# Fitting a nanobody to a VRR-NUC domain

How can one binder satisfy a helix that mixes greasy and charged side chains, and also a nearby strand that offers backbone hydrogen bonds and positive charge? This site on a VRR-NUC domain-containing protein from Candidatus Scalindua sp. poses that problem. All structures and outcomes here come from computer predictions of the interface, not from measurements.

The target, possibly one domain of the protein: MKVEKNKLILSEAEIQHQIMEYLALIPKVVPKFWRQNTGAMKIEDRFIKFGETGTSDILGYMNDGKILAIEVKRPGENPTPEQLKFLRGIHKANGIAIIARRIEDVNMRLKMAGYLK

The starting nanobody: QVQLQESGGGSVQAGGSLKLSCAASGRTSSIDIMGWFRQAPGQDREFVATITRSGLTKYADSVKGRFTISRDNAKNTGYLQMNSLKPEDTAVYYCAAMNVRYGGGYDYFEYWGQGTQVTVSS

Computed backbone of the complex, before any changes:
Amino acid sequence: MKVEKNKLILSEAEIQHQIMEYLALIPKVVPKFWRQNTGAMKIEDRFIKFGETGTSDILGYMNDGKILAIEVKRPGENPTPEQLKFLRGIHKANGIAIIARRIEDVNMRLKMAGYLK
Amino acid sequence: QVQLQESGGGSVQAGGSLKLSCAASGRTSSIDIMGWFRQAPGQDREFVATITRSGLTKYADSVKGRFTISRDNAKNTGYLQMNSLKPEDTAVYYCAAMNVRYGGGYDYFEYWGQGTQVTVSS
């Protein structure tokens, strides 16, 4: 946790970790979740990409089998076009697609979808 | 490697209180979630409470309002304050811990203590 200009500011990685901890408290709603690794690696003066561009930071599945995808952002930041395209694909496939800047964004979205009371 | 050691168990009369402690040692930076489970004779192990490093909690319905889970991250110790104890709370209480760095789900806890007996007499 980082304090800057008399404010508490969380990095994207810190927000992601907090959301992961939250999901671990509701295994009957989200039976499985994992951190999705994507990126690029330099090998002998070339870059090798791995993972699909735009894939959400956290993937999992709901207790009814629907795919869960959570794209994590800091406050004031927005998903890239590729990240939005991935989330729209999840939504179109009847999955649960979330853009989250804090735990409450995830909790509220799951409540609205009828998974939490 | 993480080792968990419970303490604070014992016998009390119904309506009484006990506070359990769970001291963690080893690679304690890998502990994200601490939890308490219990097992009464002839019954399956039962979820009691969990707490995240940031302080989010969840309780079993049977203990909500009577039990309070807490943790001191600086001391790597978790606690379970048990108030208004009932004979049906009699069980061996286990401390458990898990890491969520790469994922999670399905009440999976990687590290377990050996348990401490709590007996509540009517």
């Amino acid at each position: 946790m980082k304090v800057e200009k008399n404010k508490l500011i969380l990095s994207e990685a810190e927000i992601q970790h907090q959301i992961m901890e939250y999901l671990a408290l509701i295994p009957k709603v989200v039976p499985k979740f994992w951190r999705q690794n994507t990126g690029a690696m330099k090998i002998e003066d070339r870059f090798i990409k791995f993972g699909e561009t735009g894939t959400s930071d956290i993937l999992g599945y709901m207790n009814d089998g629907k795919i869960l995808a959570i794209e994590v952002k800091r406050p004031g930041e927005n998903p890239t076009p590729e990240q939005l395209k991935f989330l729209r694909g999840i939504h179109k496939a009847n999955g649960i697609a979330i853009i989250a800047r804090r735990i409450e964004d995830v909790n509220m979205r799951l409540k609205m979808a009828g998974y939490l009371k | 490697q993480v080792q968990l050691q419970e303490s604070g168990g014992g016998s009390v009369q119904a309506g009484g209180s006990l506070k359990l402690s769970c001291a963690a040692s080893g690679r304690t930076s890998s502990i994200d979630i601490m939890g308490w489970f219990r097992q009464a004779p002839g019954q399956d192990r039962e979820f009691v409470a969990t707490i995240t490093r940031s302080g989010l909690t969840k309780y079993a319905d049977s203990v909500k309002g009577r039990f309070t889970i807490s943790r001191d991250n600086a001391k790597n110790t978790g606690y379970l304050q048990m108030n208004s104890l009932k004979p049906e709370d009699t069980a061996v209480y286990y401390c458990a811990a898990m890491n969520v760095r790469y994922g999670g789900g399905y009440d999976y806890f990687e590290y377990w203590g050996q348990g401490t007996q709590v007996t509540v007499s009517s």

Numbering is sequential along each chain, not by an antibody scheme. Initially, the binder's CDR1 and CDR2 loops meet the target helix between His17 and Leu25, while CDR3 reaches both the helix and the backbone from Pro31 to Arg35. Each candidate carries swaps in the binder and is compared with the template, the best design so far.

## Y106A/F109Y

In CDR3, Tyr106 makes a backbone hydrogen bond with the target's Pro31, while Phe109 has no lasting contact. Does this pair make the binder stick better?

Yes, predicted binding improves, and this becomes the template. Ala106 keeps the bond, which needs no ring, and the binder's Leu56 gains contact with the target's Leu25. Neither swap can be credited alone.

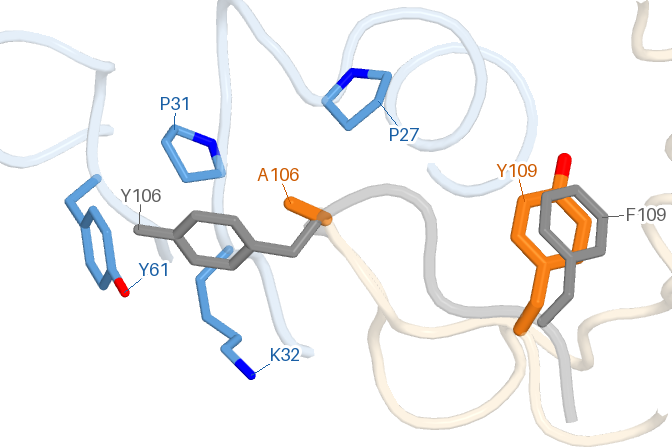
Y106A/F109Y near the target's Pro27, Pro31, Lys32 and Tyr61, with old side chains gray, new ones orange and target residues blue. Throughout, dashed lines are the polar contacts of just the one model drawn; some don't hold up in repeat predictions, and the text doesn't count them.

## R53K/L56S/R101I/Y102E

In CDR2, Arg53 grazes the target's Glu21 and Leu56 rests on its Leu25. In CDR3, Arg101 lies near the target's like-charged Arg35, which Tyr102 holds by backbone bonding and close contact. Would these swaps mature affinity?

No, predicted affinity erodes sharply, and no reliable complex emerges. Losing leucine's greasy contact may outweigh any relief of charge repulsion.

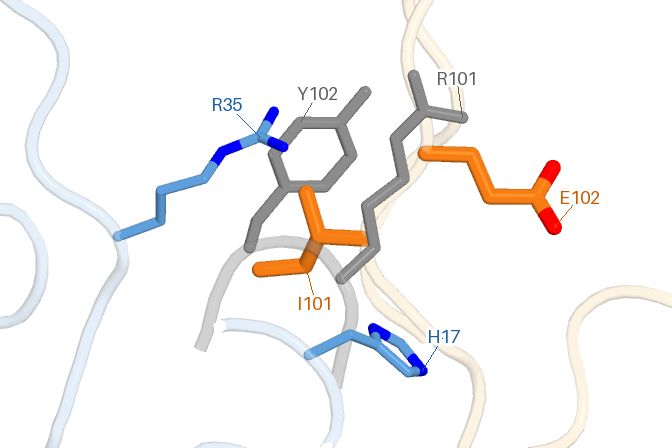
R101I/Y102E laid onto the template's pose, with the target's His17 and Arg35.

## K58L/V100S

CDR2's Lys58 touches the target's Leu25 and hydrogen-bonds to its backbone. CDR3's Val100 sits against the target's Met20 and Glu21. Is this candidate going to bind worse?

Yes, far worse in the prediction, with its placement uncertain. Leucine cannot make lysine's side-chain bond, and serine covers methionine poorly, but either swap could be responsible.

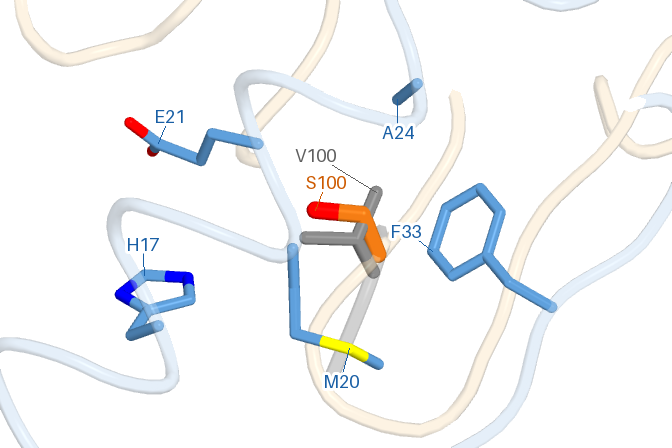
V100S beside the target's His17, Met20, Glu21, Ala24 and Phe33.

## I33V/K58A/A106Y/Y109W

CDR1's Ile33 contacts the target's Glu21 and Ala24, Lys58 bonds to its Leu25, and Ala106 to its Pro31. Tyr109 has no regular partner. Do these swaps help the binder stick?

No, predicted binding stays roughly level, so the template stands. Val33 only brushes the target's Ala24, while Tyr106 keeps the backbone bond and reaches its Pro27. Ala58 still touches the target's Leu25, suggesting that lysine's hydrogen bond is dispensable.

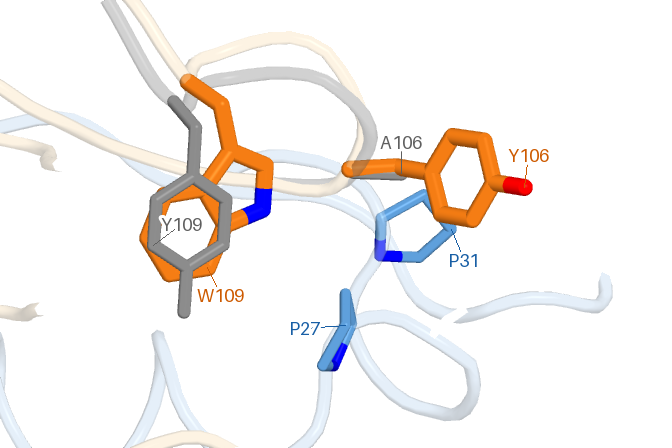
A106Y/Y109W with the target's Pro27 and Pro31.

## T50I/S54Y/L56P/G104S

In CDR2, Thr50 skims the target's Leu25, Leu56 leans on it, and Ser54 skims its Glu21. CDR3's Gly104 pairs backbones with the target's Phe33. Is this an affinity-maturing set?

No, computed affinity falls steeply, without a dependable binding position. Proline may distort CDR2, or serine may crowd the backbone pairing.

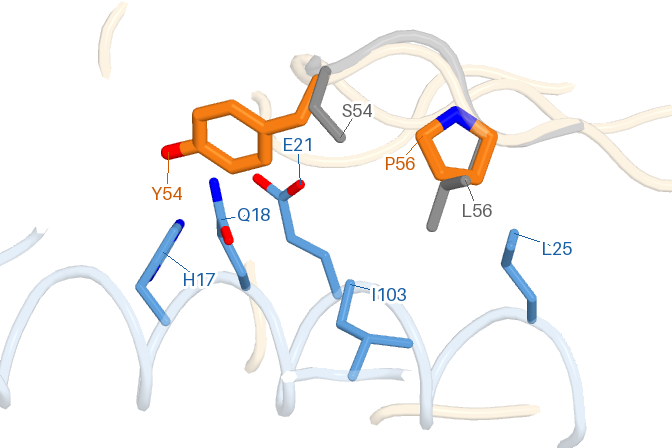
S54Y/L56P laid onto the template's pose, near the target's His17, Gln18, Glu21 and Leu25.

## T52I/R53K/G103L/Y108P

CDR2's Thr52 lies against the target's Glu21 and Leu25, with Arg53 at the fringe. In CDR3, Gly103 lightly touches the target's Met20 and Phe33 to Arg35, and Tyr108 its Lys32. Will this candidate bind worse?

Yes, it is predicted to be much worse and cannot be placed reliably. Leucine may not fit where glycine passes the strand, and proline may reshape the loop.

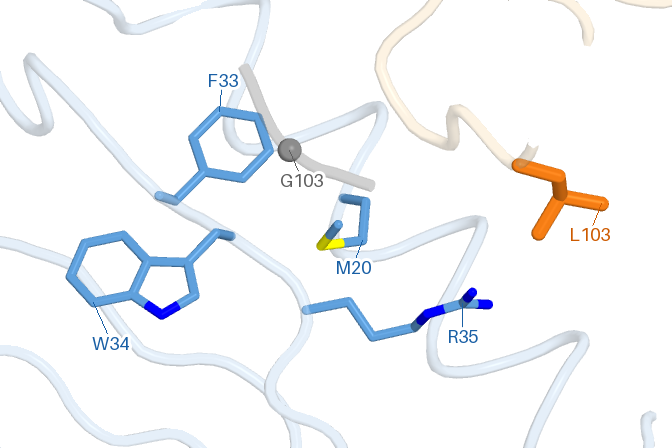
G103L laid onto the template's pose, with the target's Met20, Phe33, Trp34 and Arg35.

## M98K/G105Y

In CDR3, Met98 contacts the target's Ala24, and Gly105 skirts its Pro27 and Val30 to Phe33. Does this pair tighten the binder's hold?

Yes, modelled binding improves, giving a new template. Lys98 has no persistent contact, but Tyr105 lies against the target's Lys32. The binder's Ala106 now meets the target's Pro27 and Phe33, and Asp107 also meets Pro27. An aromatic ring suits lysine's long hydrocarbon stem and may help seat the loop, though the swaps are not tested separately.

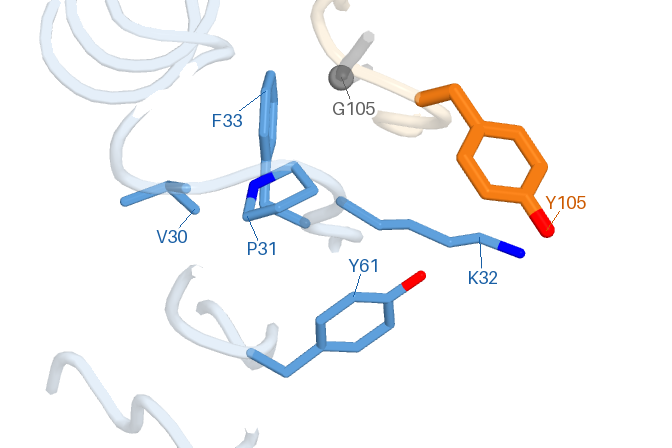
G105Y among the target's Val30, Pro31, Lys32, Phe33 and Tyr61.

## I33V/K58A/K98R/N99S

The binder's Ile33 rests on the target's Glu21 and Ala24, and Lys58 now just grazes its Leu25 and Ile26. CDR3's Lys98 and Asn99 lack stable contacts. Would these swaps mature affinity?

Yes, predicted affinity rises, and all four enter the template. Val33 brushes the target's Ala24 and Leu25, Ala58 its Leu25, and Arg98 its Ala24 and Phe33, while Ser99 stays clear. Such faint contacts do not explain the gain.

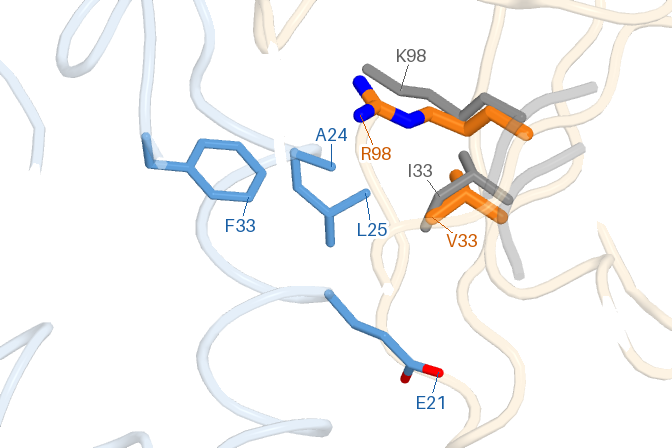
I33V/K98R beside the target's Glu21, Ala24, Leu25 and Phe33.

## R53K/Y102N

Arg53 just reaches the target's Glu21, while Tyr102 lies along its Arg35, their backbones bonded. Is this candidate going to bind worse?

No, it is predicted to bind about equally, and the template stays. Lys53 keeps the faint contact, and Asn102 touches the strand only lightly. The binder's Arg101 gains a backbone hydrogen bond to the target's Arg35 and loses its like-charge encounter, which may compensate.

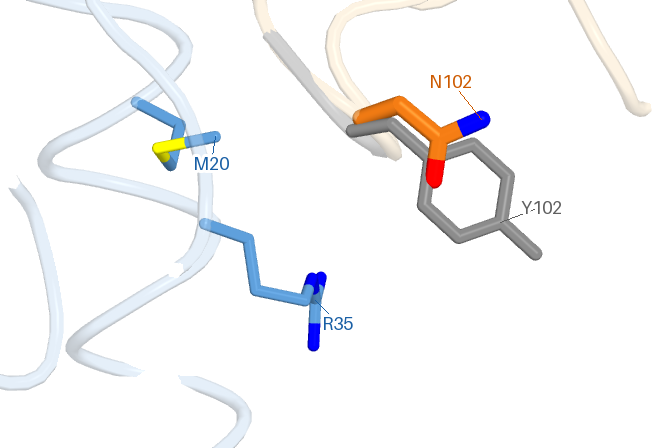
Y102N with the target's Met20 and Arg35.

## D32L/G104A

CDR1's Asp32 hydrogen-bonds to the target's His17 and touches its like-charged Glu21. Gly104 bonds to the backbone of the target's Phe33. Do these swaps make the binder stick better?

No, predicted binding is far worse, with no trustworthy arrangement. Leucine removes the repulsion but also the hydrogen bond, and even alanine's methyl may crowd the strand.

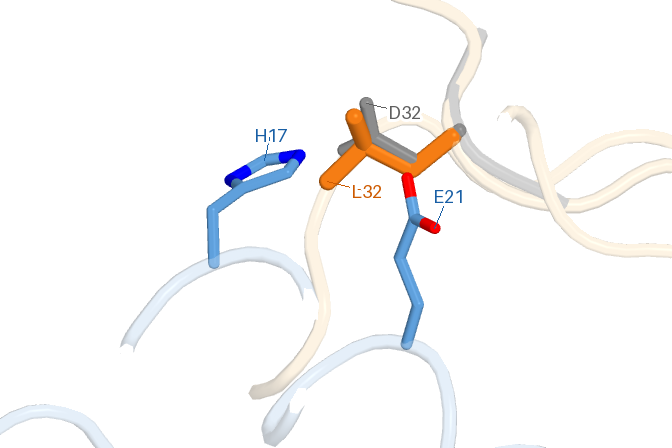
D32L laid onto the template's pose, beside the target's His17 and Glu21.

## S30G/R98K/Y109W/E110P

Arg98 skims the target's Ala24 and Phe33. CDR1's Ser30 and CDR3's Tyr109 and Glu110 have no consistent target partners. Does this set mature affinity?

No, computed affinity stays flat, and the template is kept. Lys98 still skims the target's Ala24, and the binder's Asp107 loses contact with Pro27 on the target. The other three positions remain outside the interface, probably explaining their tolerance.

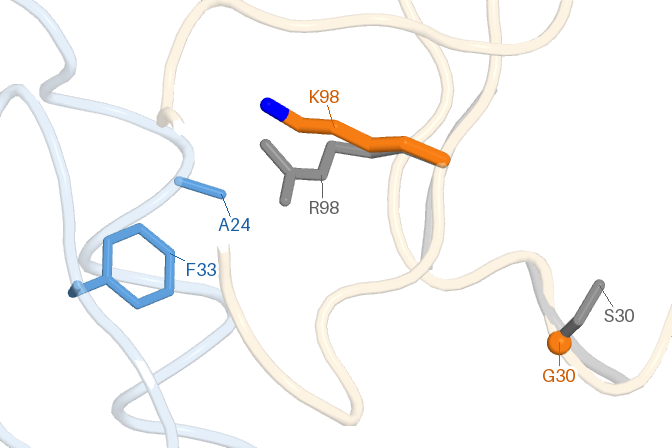
R98K/S30G with the target's Ala24 and Phe33.

## R98Y/G104I

Arg98 sits lightly against the target's Ala24 and Phe33, and Gly104 pairs with that phenylalanine's backbone. Will binding be worse?

Yes, much worse by prediction, and the complex is unresolved. Serine, alanine and now isoleucine at binder position 104 all accompany large losses. That suggests little room for a side chain, although each comes with other swaps.

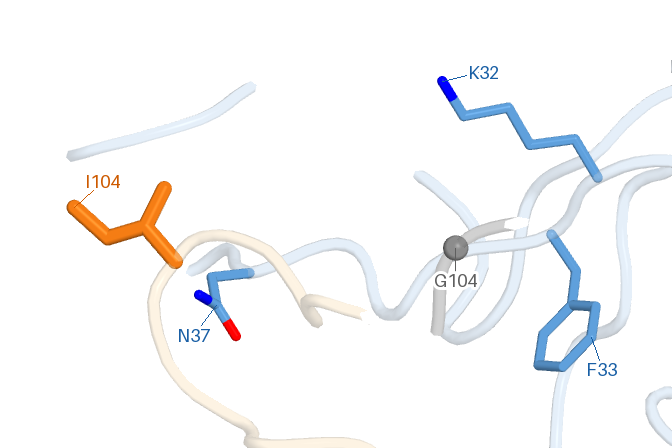
G104I laid onto the template's pose, near the target's Lys32, Phe33 and Asn37.

## V33F/S54N

The binder's Val33 grazes the target's Ala24 and Leu25, and Ser54 now hydrogen-bonds to its Glu21. Does this pair improve sticking?

No, modelled binding drops greatly, leaving the binder's position in doubt. A ring may be too bulky where isoleucine and valine fit, or asparagine may miss serine's bonding geometry.

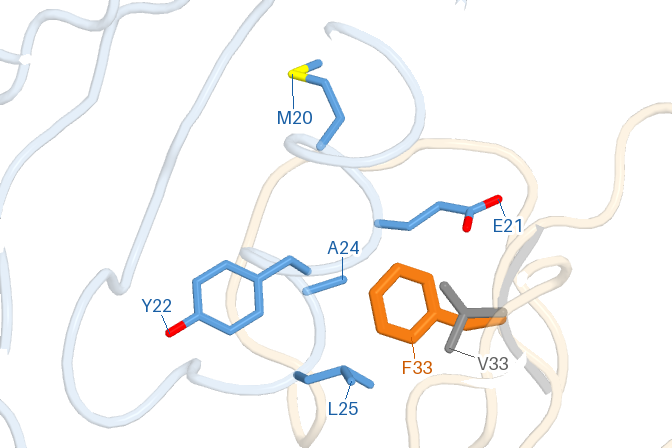
V33F laid onto the template's pose, with the target's Met20, Glu21, Tyr22, Ala24 and Leu25.

## R98M/S99N/Y105N/Y109W

Tyr105 covers the target's Lys32, and Arg98 brushes its Ala24 and Phe33. Ser99 and Tyr109 make no regular contact. Would these swaps count as affinity maturation?

No, predicted affinity erodes. Asn105 still meets the target's Lys32, Met98 brushes its Ala24, and Val100 gains its Phe33. However, the binder's Ala106 loses that phenylalanine and Asp107 loses the target's Pro27. Without the ring, the loop may sit less snugly.

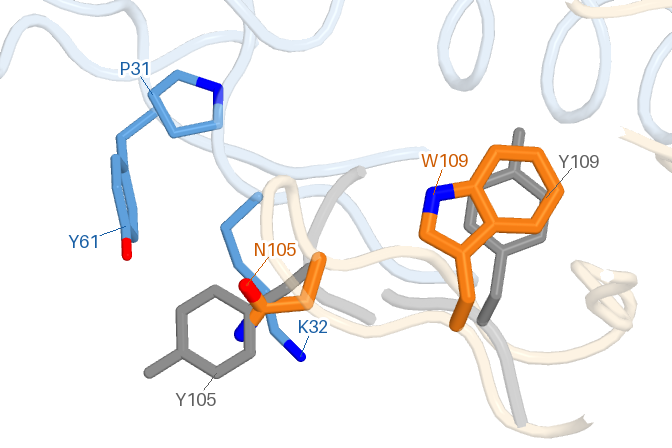
Y105N/Y109W with the target's Pro31, Lys32 and Tyr61.

## A58L/R98S

Ala58 lightly touches the target's Leu25, as Arg98 does its Ala24 and Phe33. Is this candidate going to bind worse?

Yes, far worse in the model, with no settled binding mode. Both candidates carrying Leu58 fare badly, so its branching may fit poorly where alanine and flexible lysine are accepted. Shortening binder residue 98 could also matter.

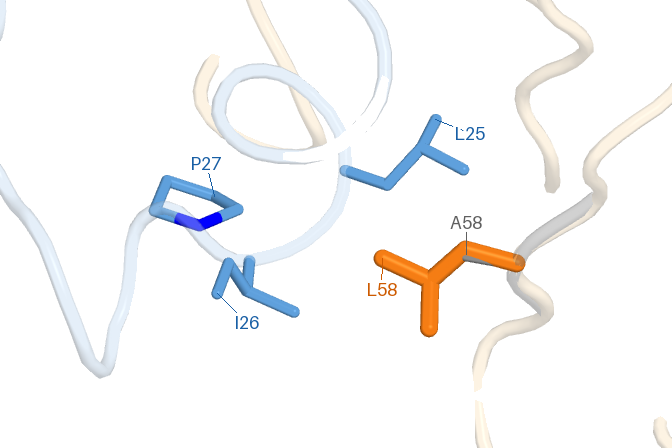
A58L laid onto the template's pose, beside the target's Leu25, Ile26 and Pro27.

## T50V/R101H

Thr50 just reaches the target's Leu25, and Arg101 sits near its positive Arg35. Do these swaps make the binder stick better?

No, predicted binding is much worse, and no convincing complex forms. Histidine should ease the repulsion, so the contacts do not explain this loss.

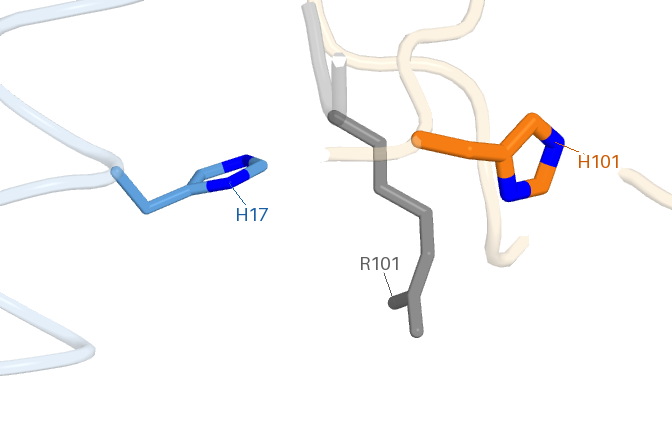
R101H laid onto the template's pose, with the target's His17.

## Y105L/D107E

Tyr105 rests against the target's Lys32, and Asp107 against its Pro27. Is this an affinity-maturing pair?

No, modelled affinity declines, although Leu105 and Glu107 keep those same partners. Neither leucine nor asparagine may match tyrosine's flat face against lysine, but the longer Glu107 could contribute.

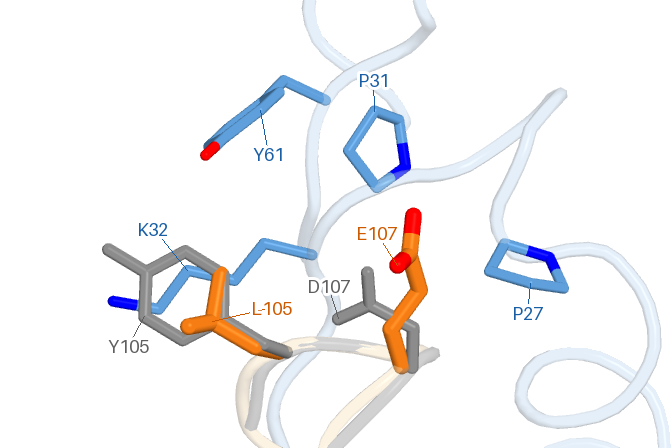
Y105L/D107E near the target's Pro27, Pro31, Lys32 and Tyr61.

## S54D/A106P

Ser54 hydrogen-bonds to the target's Glu21. Ala106 nestles against the target's Pro27 and Phe33 and bonds to its Pro31 backbone. Will this candidate bind worse?

Yes, the predicted loss is large and the placement unreliable. Aspartate would put a negative charge beside glutamate, and proline has no backbone NH to donate, so either could be responsible.

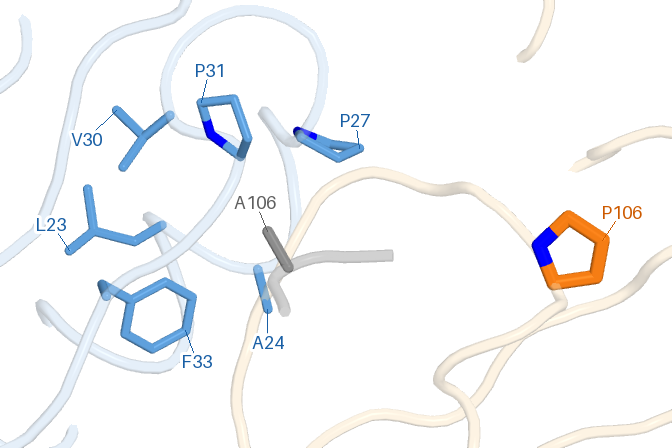
A106P laid onto the template's pose, among the target's Pro27, Val30, Pro31 and Phe33.

## D32K/A106W

The binder's Asp32 bonds to the target's His17 beside its Glu21, while Ala106 contacts the target's Pro27, Pro31 and Phe33. Does this pair strengthen binding?

No, computed binding is far worse, without a credible pose. Lysine could attract glutamate but probably forfeits the histidine bond. Tryptophan may also crowd the loop, though tyrosine fits here in earlier designs.

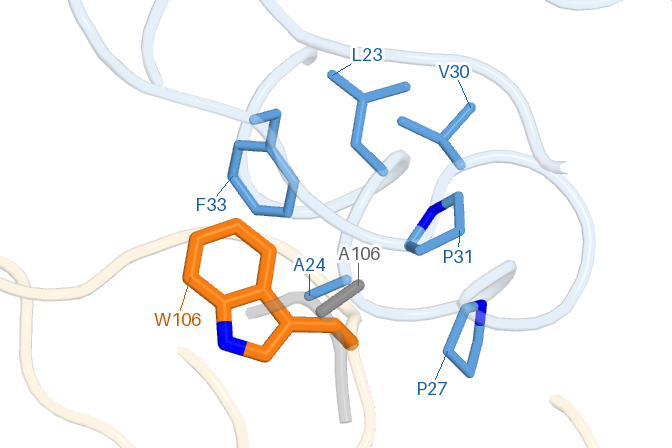
A106W laid onto the template's pose, among the target's Pro27, Val30, Pro31 and Phe33.

## What this target wants

The best design carries I33V/K58A/M98R/N99S/G105Y/Y106A/F109Y. It has a confidently modelled interface and is predicted to bind far better than the start.

Its sequence: QVQLQESGGGSVQAGGSLKLSCAASGRTSSIDVMGWFRQAPGQDREFVATITRSGLTAYADSVKGRFTISRDNAKNTGYLQMNSLKPEDTAVYYCAARSVRYGGYADYYEYWGQGTQVTVSS

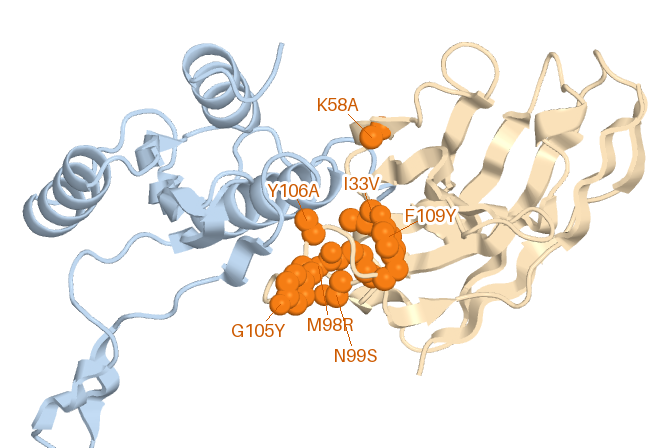
The final complex, with the target pale blue, the binder pale orange and side chains that differ from the start as orange spheres.

Every candidate combines swaps, so preferences at single positions remain inferences. Along the target helix, the predictions favor short polar partners: the binder's Asp32 for the target's His17, and Ser54 for its Glu21. They also favor compact packing, with the binder's Thr52 on the target's Glu21 and Leu25, Leu56 on its Tyr22 and Leu25, and Val100 on its Met20 and Glu21.

Along the target's loop and strand, they favor backbone pairing from binder positions 102, 104 and 106 to the target's Arg35, Phe33 and Pro31. That suggests glycines at 103 and 104, an aromatic residue at 105 against the target's Lys32, and alanine at 106, where it joins Asp107 against the target's Pro27. Binder positions 30, 53, 109 and 110 appear tolerant.

The predictions argue against prolines within the contacting stretches, any side chain at binder position 104, a ring at 33 and leucine at 58. Replacing the binder's Asp32 or Arg101 to relieve an apparent charge clash also accompanies large predicted losses each time it is tried.